# Substitutions in a minibinder against archease

The target was archease from Methanomicrobiaceae.

Target sequence: MPFSEQEHTADVLMHVCGATEKALFEESARALFSIMFPSSGEGNVSIRFSLTENDKNHMLHEFLSEILFYAEVECVALCRAEVIFTSSGLTAELFGEPFNREKHAGGTEVKGVSLSGMEITRTDEGWCTLVLFDV

Starting binder: VFSAEMREIIDAAYDFFRSLRRYLRRLIREVREELENGGNGGMSPETLEWILRFLKPLAYFVRFLEREFRRLRQQQ

In silico complex, binder last:
Amino acid sequence: MPFSEQEHTADVLMHVCGATEKALFEESARALFSIMFPSSGEGNVSIRFSLTENDKNHMLHEFLSEILFYAEVECVALCRAEVIFTSSGLTAELFGEPFNREKHAGGTEVKGVSLSGMEITRTDEGWCTLVLFDV
Amino acid sequence: VFSAEMREIIDAAYDFFRSLRRYLRRLIREVREELENGGNGGMSPETLEWILRFLKPLAYFVRFLEREFRRLRQQQ
Repeated sequence: MPFSEQEHTADVLMHVCGATEKALFEESARALFSIMFPSSGEGNVSIRFSLTENDKNHMLHEFLSEILFYAEVECVALCRAEVIFTSSGLTAELFGEPFNREKHAGGTEVKGVSLSGMEITRTDEGWCTLVLFDV
Repeated sequence: VFSAEMREIIDAAYDFFRSLRRYLRRLIREVREELENGGNGGMSPETLEWILRFLKPLAYFVRFLEREFRRLRQQQ
């Protein structure tokens, strides 16, 4: 056959909601962890960081982008995030365990988080947004 | 308020550091995977560990620059 369709990964679009904006950020991180580390659990890994950003949509985008950066650079499988909003942004703590190829092999590489279509709104379900993960 | 020429420079700098950060992320992963394979790709485990020790601080610095230029870009 002169050509054939190659296996490829489609981007993942998620609709995420939380009862509060804090819960929305934490659930957005959980959605990301479910893509990257479907079998992750709590261990001895704890990573803290802070962000300066006033716009909540850009803040969520940067928050998820920092998670990607830390997961890859520190080689960790994350399972939970805690967020505290500050006057100028947020402080976050990420929890998980060292990445183990055999345990975490089922995950998908996330190349980035798109800002496109990210608009945090108040709905009957609480605070919601779409999040597009580039895989 | 930046001039048009300065805005072009800021945009180019942001794009450059974003691309470099993404490249460094992949490079760190590849070096780590080679180390897990015992360095069979032609580099010793000791050399691979030294490379990782260099690359991680570089990735953090490039990420810092990416974020600073992103802020400058957004102030326009």

All structures and effects described here came from computation, and none was measured in an experiment.

1. The first mutant carried Y60L. In the binder's second helix, Y60 lay against target F69, Y70 and V73 and hydrogen-bonded to E74. The substitution was expected to hurt, so the starting design remained the current lead. The mutant could not be placed reliably on the target, but leucine probably lacked the ring's reach and its hydroxyl.

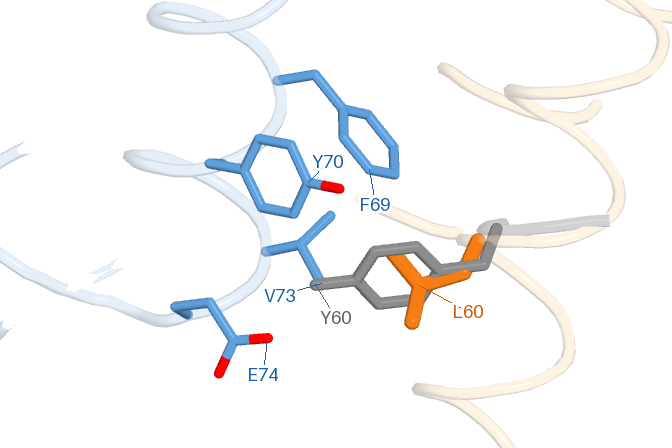
Y60L is shown near target F69, Y70, V73 and E74, with the old side chain gray, the new one orange and target residues blue. Only one of the repeated predictions is pictured each time, with dashes for its possible hydrogen bonds; a bond that most other predictions lack is treated as absent in the text.

2. R70F replaced a second-helix arginine that formed salt bridges with target E53 and E62. This mutant was predicted to bind far better and became the current lead. The ring settled against target H58, H61, E62 and L115, while binder R63 picked up a salt bridge to E62. Covering the histidine rings and leucine was probably worth more than exposed charge pairs, which compete with water.

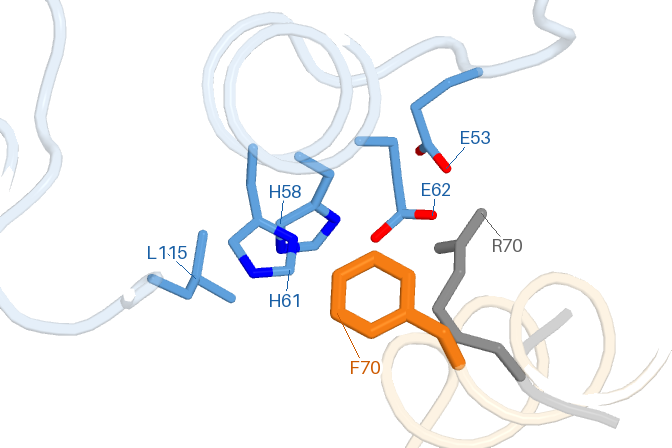
R70F is shown with target E53, H58, H61, E62 and L115.

3. K56S shortened a second-helix lysine that touched target V73 and paired with E74. Predicted binding became much worse, and the substitution was dropped. Serine made no lasting contact, and binder F70 lost touch with target H58 and E62. The side chain was probably too short to support this edge of the interface.

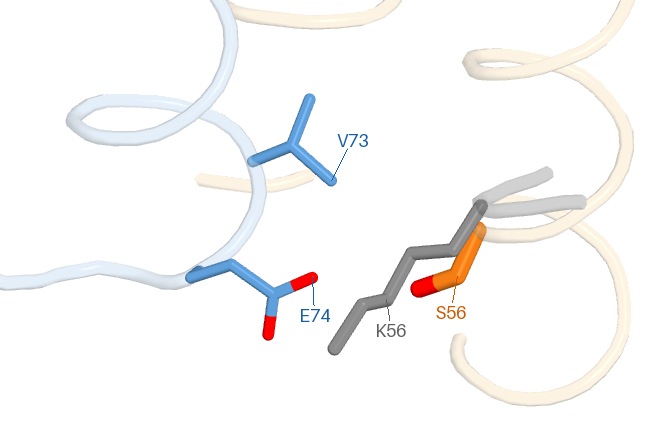
K56S is shown with target V73 and E74.

4. E34A altered a first-helix residue with no consistent target contact, and Y60R replaced the tyrosine lying on target F69, Y70 and V73. The pair was expected to hurt and was not kept. Binder A34 stayed clear of the target. R60 touched F69 and formed a salt bridge with E74, but missed Y70 and V73. That lost coverage was the likelier cause, though E34A was not tested alone.

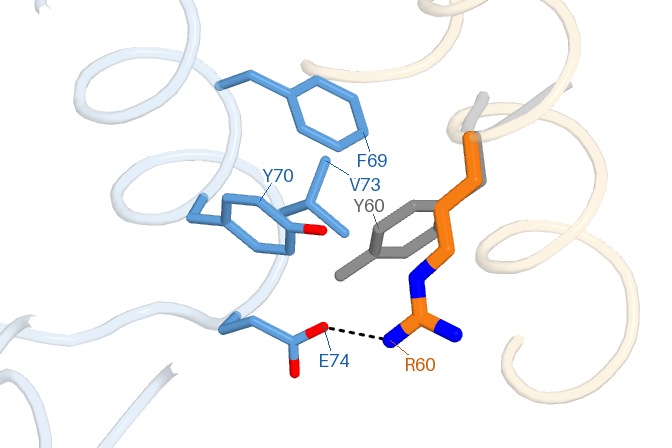
Y60R is shown with target F69, Y70, V73 and E74.

5. R32D and A59V came together. Binder R32, in the first helix, hydrogen-bonded to the backbone of target V73 and touched C75; binder A59, in the second, rested on F69. The mutant was predicted to bind far worse and was discarded. Aspartate still touched C75 but lost the hydrogen bond, while valine reached both F69 and V73. A negative charge facing an acidic surface, or crowding by valine, could have been responsible.

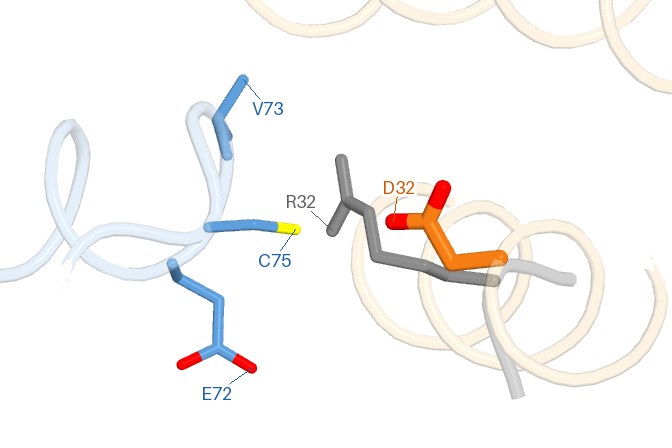
R32D is shown with target E72, V73 and C75.

6. Q75N trimmed a loop residue near the binder's C-terminus that had no regular contact with the target. No real change in binding was predicted, and the current lead stood. Binder R67 gained a hydrogen bond to the backbone of target S50, but the asparagine itself engaged nothing, consistent with the neutral result.

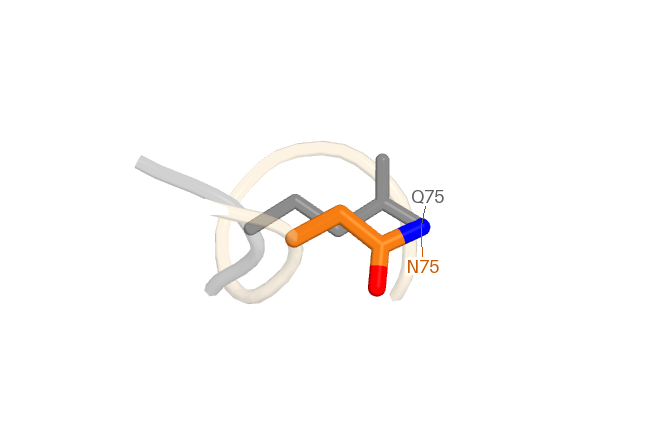
Q75N is shown with no target residue close enough to draw.

7. R25V and R71F replaced an arginine in each helix. Binder R25 paired with target E72 and E109 and hydrogen-bonded to the K111 backbone; binder R71 hydrogen-bonded to the T52 backbone. Together they were expected to help, and both entered the current lead. Valine nestled against target F69 and E72, and phenylalanine against E62. Added nonpolar contact may have outweighed the lost polar bonds and looser contacts at binder K56, R63 and F70, but neither substitution could be credited alone.

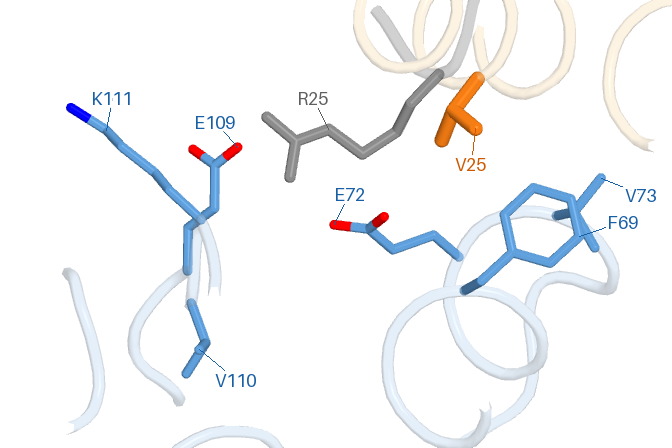
R25V is shown with target F69, E72, V73, E109, V110 and K111.

8. R21K exchanged one basic residue for another in the first helix, where the arginine leaned on target F69. Predicted binding stayed about level, so R21 was retained. The binder moved somewhat on the target, yet lysine still met F69. Either side chain could presumably lay its hydrocarbon stem against the ring.

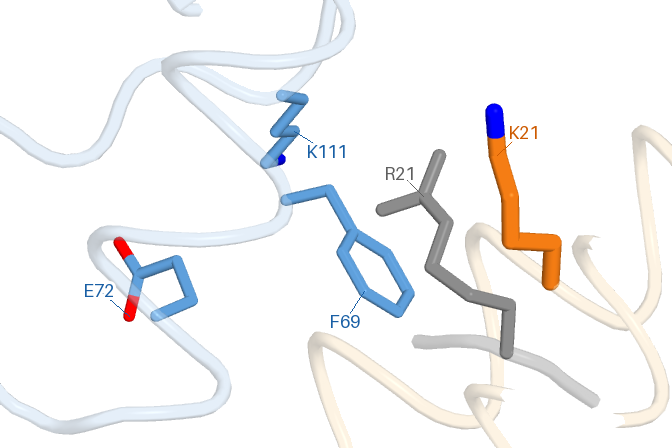
R21K is shown with target F69, E72 and K111.

9. R67E reversed the charge of a second-helix residue that formed a salt bridge with target E66. This was expected to hurt badly and was rejected. The glutamate sat close to E66, and the binder shifted position. Repulsion in place of attraction was the likely reason.

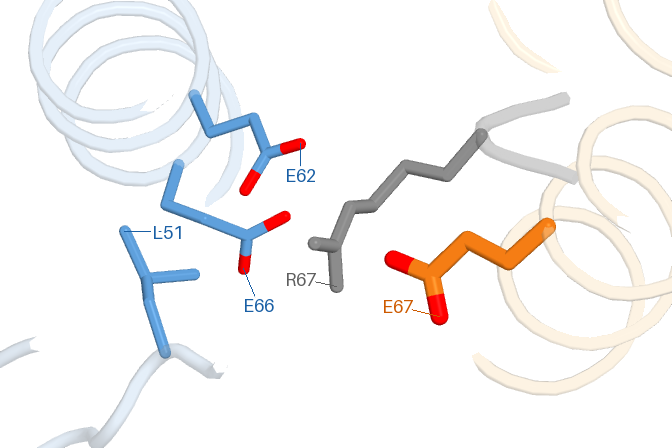
R67E is shown with target L51, E62 and E66.

10. Q75N was tried again, now on the binder carrying V25 and F71, where the loop glutamine still had no persistent partner. The mutant was predicted to bind better and took over as the current lead. Asparagine made no lasting contact either, though binder R29 gained a salt bridge with target E72. Local contacts did not explain the gain, and the earlier neutral result argued against a general rule.

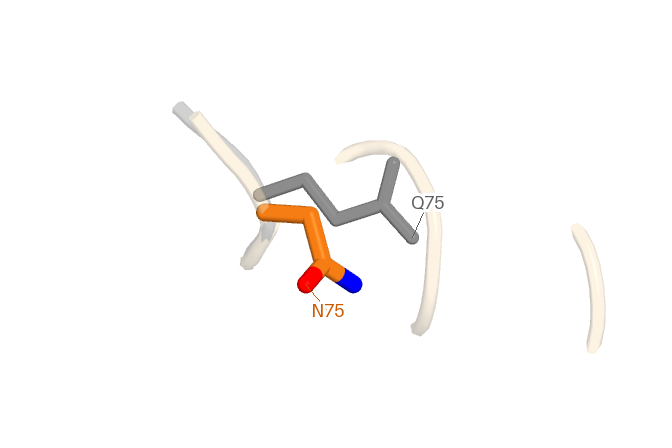
Q75N is shown with the old binder laid onto the new pose and no target residue near enough to draw.

11. A59W and F70H changed the alanine on target F69 and the phenylalanine against H58, H61, E62 and L115. The prediction was for much worse binding, and neither was kept. The binder adopted a different orientation, with W59 against target L68, F69 and E72 and hydrogen-bonded to E72, and H70 beside K111. Tryptophan may have been too bulky for the original fit, or histidine too polar for the patch it left.

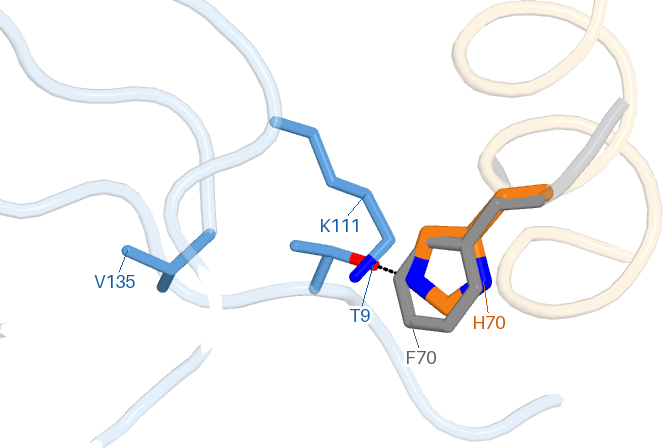
F70H is shown with target T9, K111 and V135, with the old binder laid onto the new pose.

12. K56M removed the charge from the lysine that touched target V73 and paired with E74. It was expected to make little difference, and the current lead kept K56. Methionine gave up the salt bridge but stayed on V73. Set beside K56S, this suggested that a long side chain mattered more here than a positive charge.

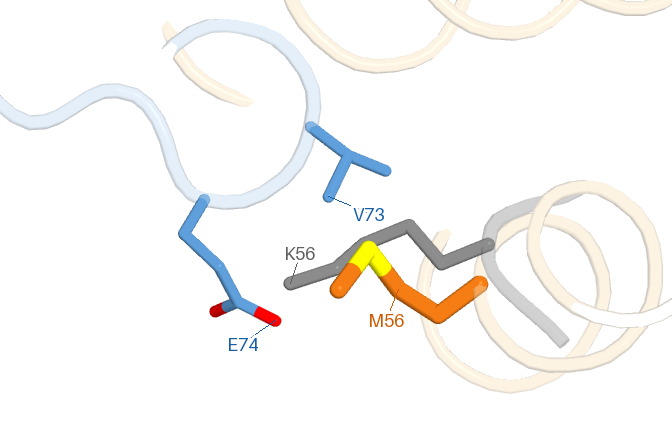
K56M is shown with target V73 and E74.

13. Y60N put a small amide in place of the tyrosine spanning target F69, Y70, V73 and E74. This mutant was predicted to bind far worse and was set aside. Asparagine reached only F69, probably leaving much of the nonpolar patch uncovered.

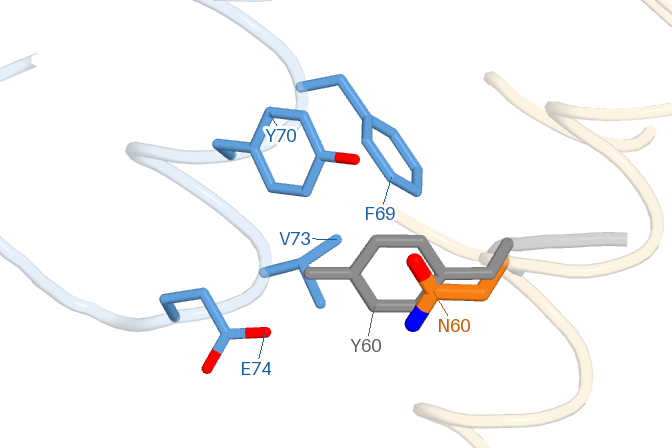
Y60N is shown with target F69, Y70, V73 and E74.

14. Y60W enlarged the same ring, whose hydrogen bond went to target E74. It was expected to hurt greatly, so tyrosine stayed. Tryptophan touched target F69 and Y70 but lost V73 and the bond to E74. With leucine, arginine and asparagine also in poorer mutants, the site appeared to favor tyrosine's particular shape and hydroxyl.

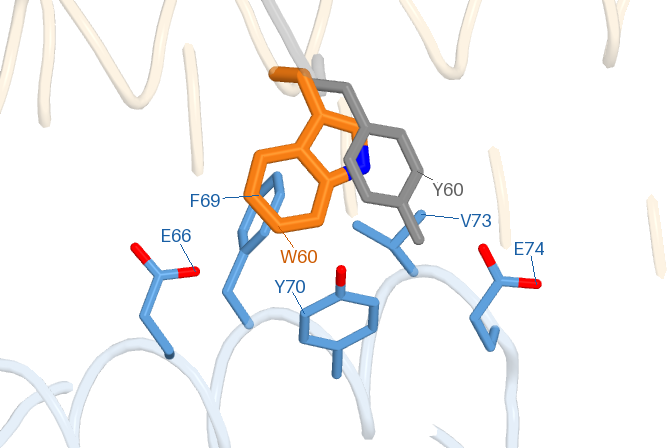
Y60W is shown with target E66, F69, Y70, V73 and E74.

15. R21F and R32Y made two first-helix residues aromatic. Binder R21 had touched target F69, while R32 had touched C75 and hydrogen-bonded to the V73 backbone. Predicted binding fell sharply, and the pair was dropped. F21 met target F69 and V73, and Y32 kept C75 without the hydrogen bond. Binder V25 left F69, and R29 lost its salt bridges to E72 and E109. The rings may have unseated the helix. As in mutant 5, losing R32 accompanied a large decline without being isolated as its cause.

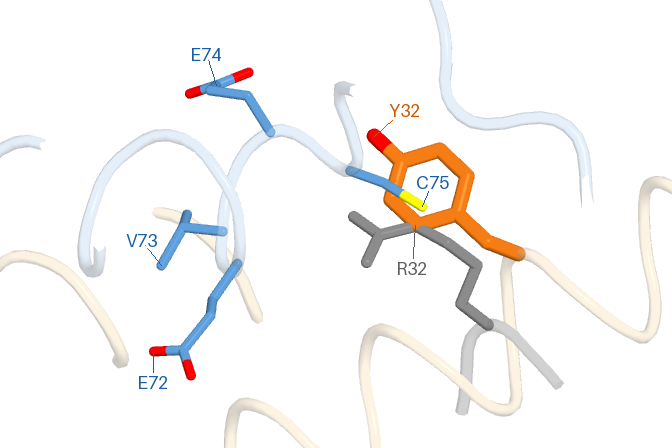
R32Y is shown with target E72, V73, E74 and C75.

16. R53E and Q74Y both lay in the second helix. Binder R53 had no stable target contact, and Q74 touched target H58. The mutant was predicted to bind better, and both substitutions joined the current lead. The new glutamate stayed out of contact, while tyrosine covered target H58 and L115. Binder F71 also gained target T52, and binder N75 hydrogen-bonded to target E53. Wider aromatic coverage beside binder F70 was a plausible reason, although a contribution from R53E could not be excluded.

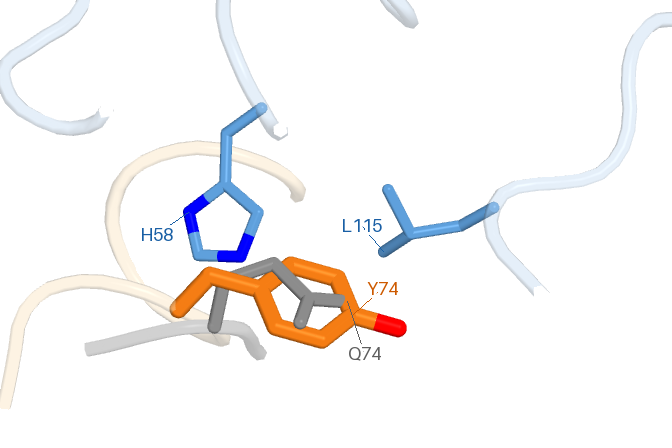
Q74Y is shown with target H58 and L115.

17. R21M offered an uncharged, flexible replacement for the arginine on target F69. It was expected neither to help nor to hurt, and it was not adopted. Methionine kept the F69 contact, while neighboring contacts were both gained and lost. Together with R21K, this pointed to the side chain's stem as its useful part.

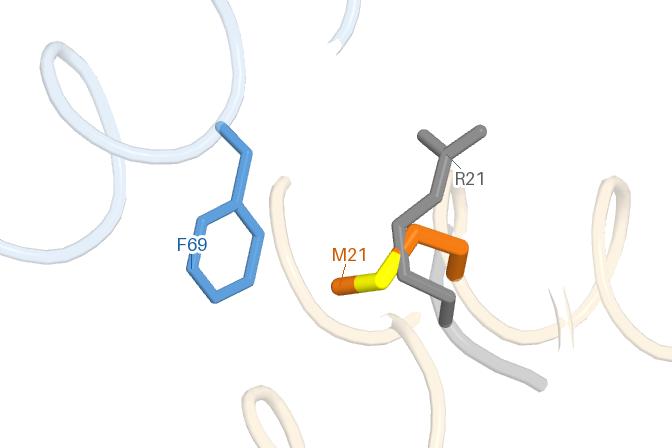
R21M is shown with target F69.

18. A59S added a hydroxyl to the alanine resting on target F69. Binding was predicted to be about the same, leaving the current lead in place. Serine still touched F69, probably because it was small enough to fit the same space.

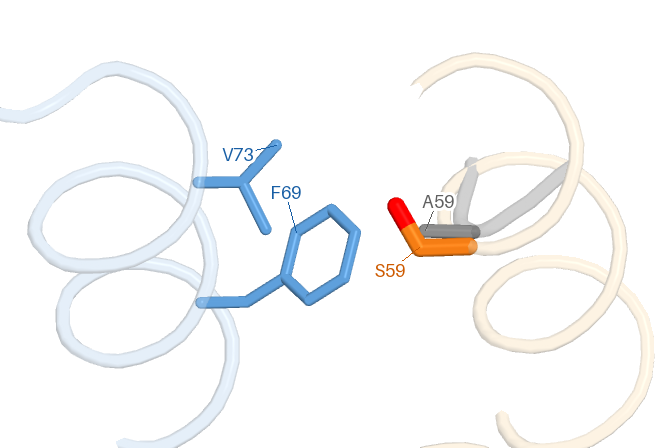
A59S is shown with target F69 and V73.

19. V25A and F71T shrank a side chain in each helix. Binder V25 touched target F69 and E72, and binder F71 now lay against target T52 and E53. The combination was expected to hurt considerably and was not kept. Alanine retained E72 but lost F69, and threonine made no lasting contact. Reduced nonpolar coverage at either site, or both, was the likely reason.

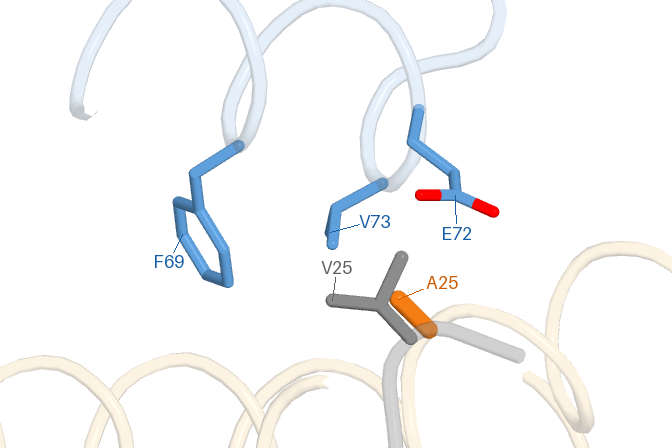
V25A is shown with target F69, E72 and V73.

The best design overall was mutant 16, which carried R25V, R53E, R70F, R71F, Q74Y and Q75N. It was predicted to bind far better than the starting design, with a confidently modelled interface.

Final binder: VFSAEMREIIDAAYDFFRSLRRYLVRLIREVREELENGGNGGMSPETLEWILEFLKPLAYFVRFLEREFFFLRYNQ

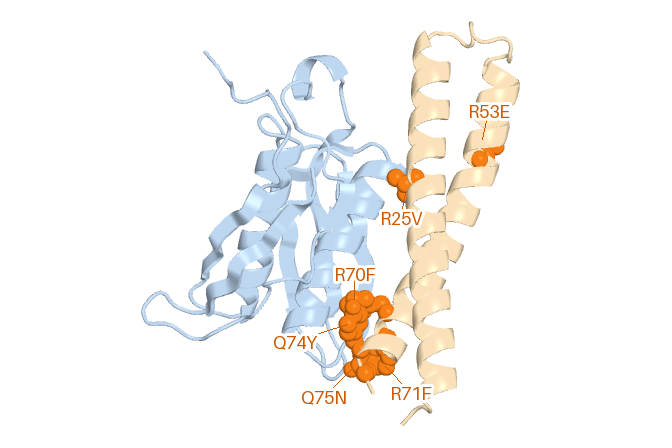
The final complex is shown with the target pale blue, the binder pale orange and the side chains that differ from the start as orange spheres.

The predictions favored a binder that covered two patches on the target. At target F69, Y70 and V73, they favored tyrosine at binder position 60, which also hydrogen-bonded to target E74. Around it, they supported a small residue at 59 and long side chains, not necessarily charged, at 21 and 56. Valine at 25 fitted here too, though it was only assessed in paired substitutions. At target H58, H61 and L115, phenylalanine at binder position 70 gave the clearest gain. The neighboring F71 and Y74 extended the aromatic surface, each arriving as part of a pair.

The target's acidic residues favored positive partners. Binder R67 paired with target E66, R63 with E62 and E66, and R29 with E72 and E109, while R32 hydrogen-bonded to the backbone of target E72 and V73. The predictions argued most directly against replacing binder Y60, shortening position 56 to serine, or placing an acid at 67. Less certainly, they disfavored losing R32, adding bulk at 21 or 59, putting histidine at 70, and shrinking 25 and 71.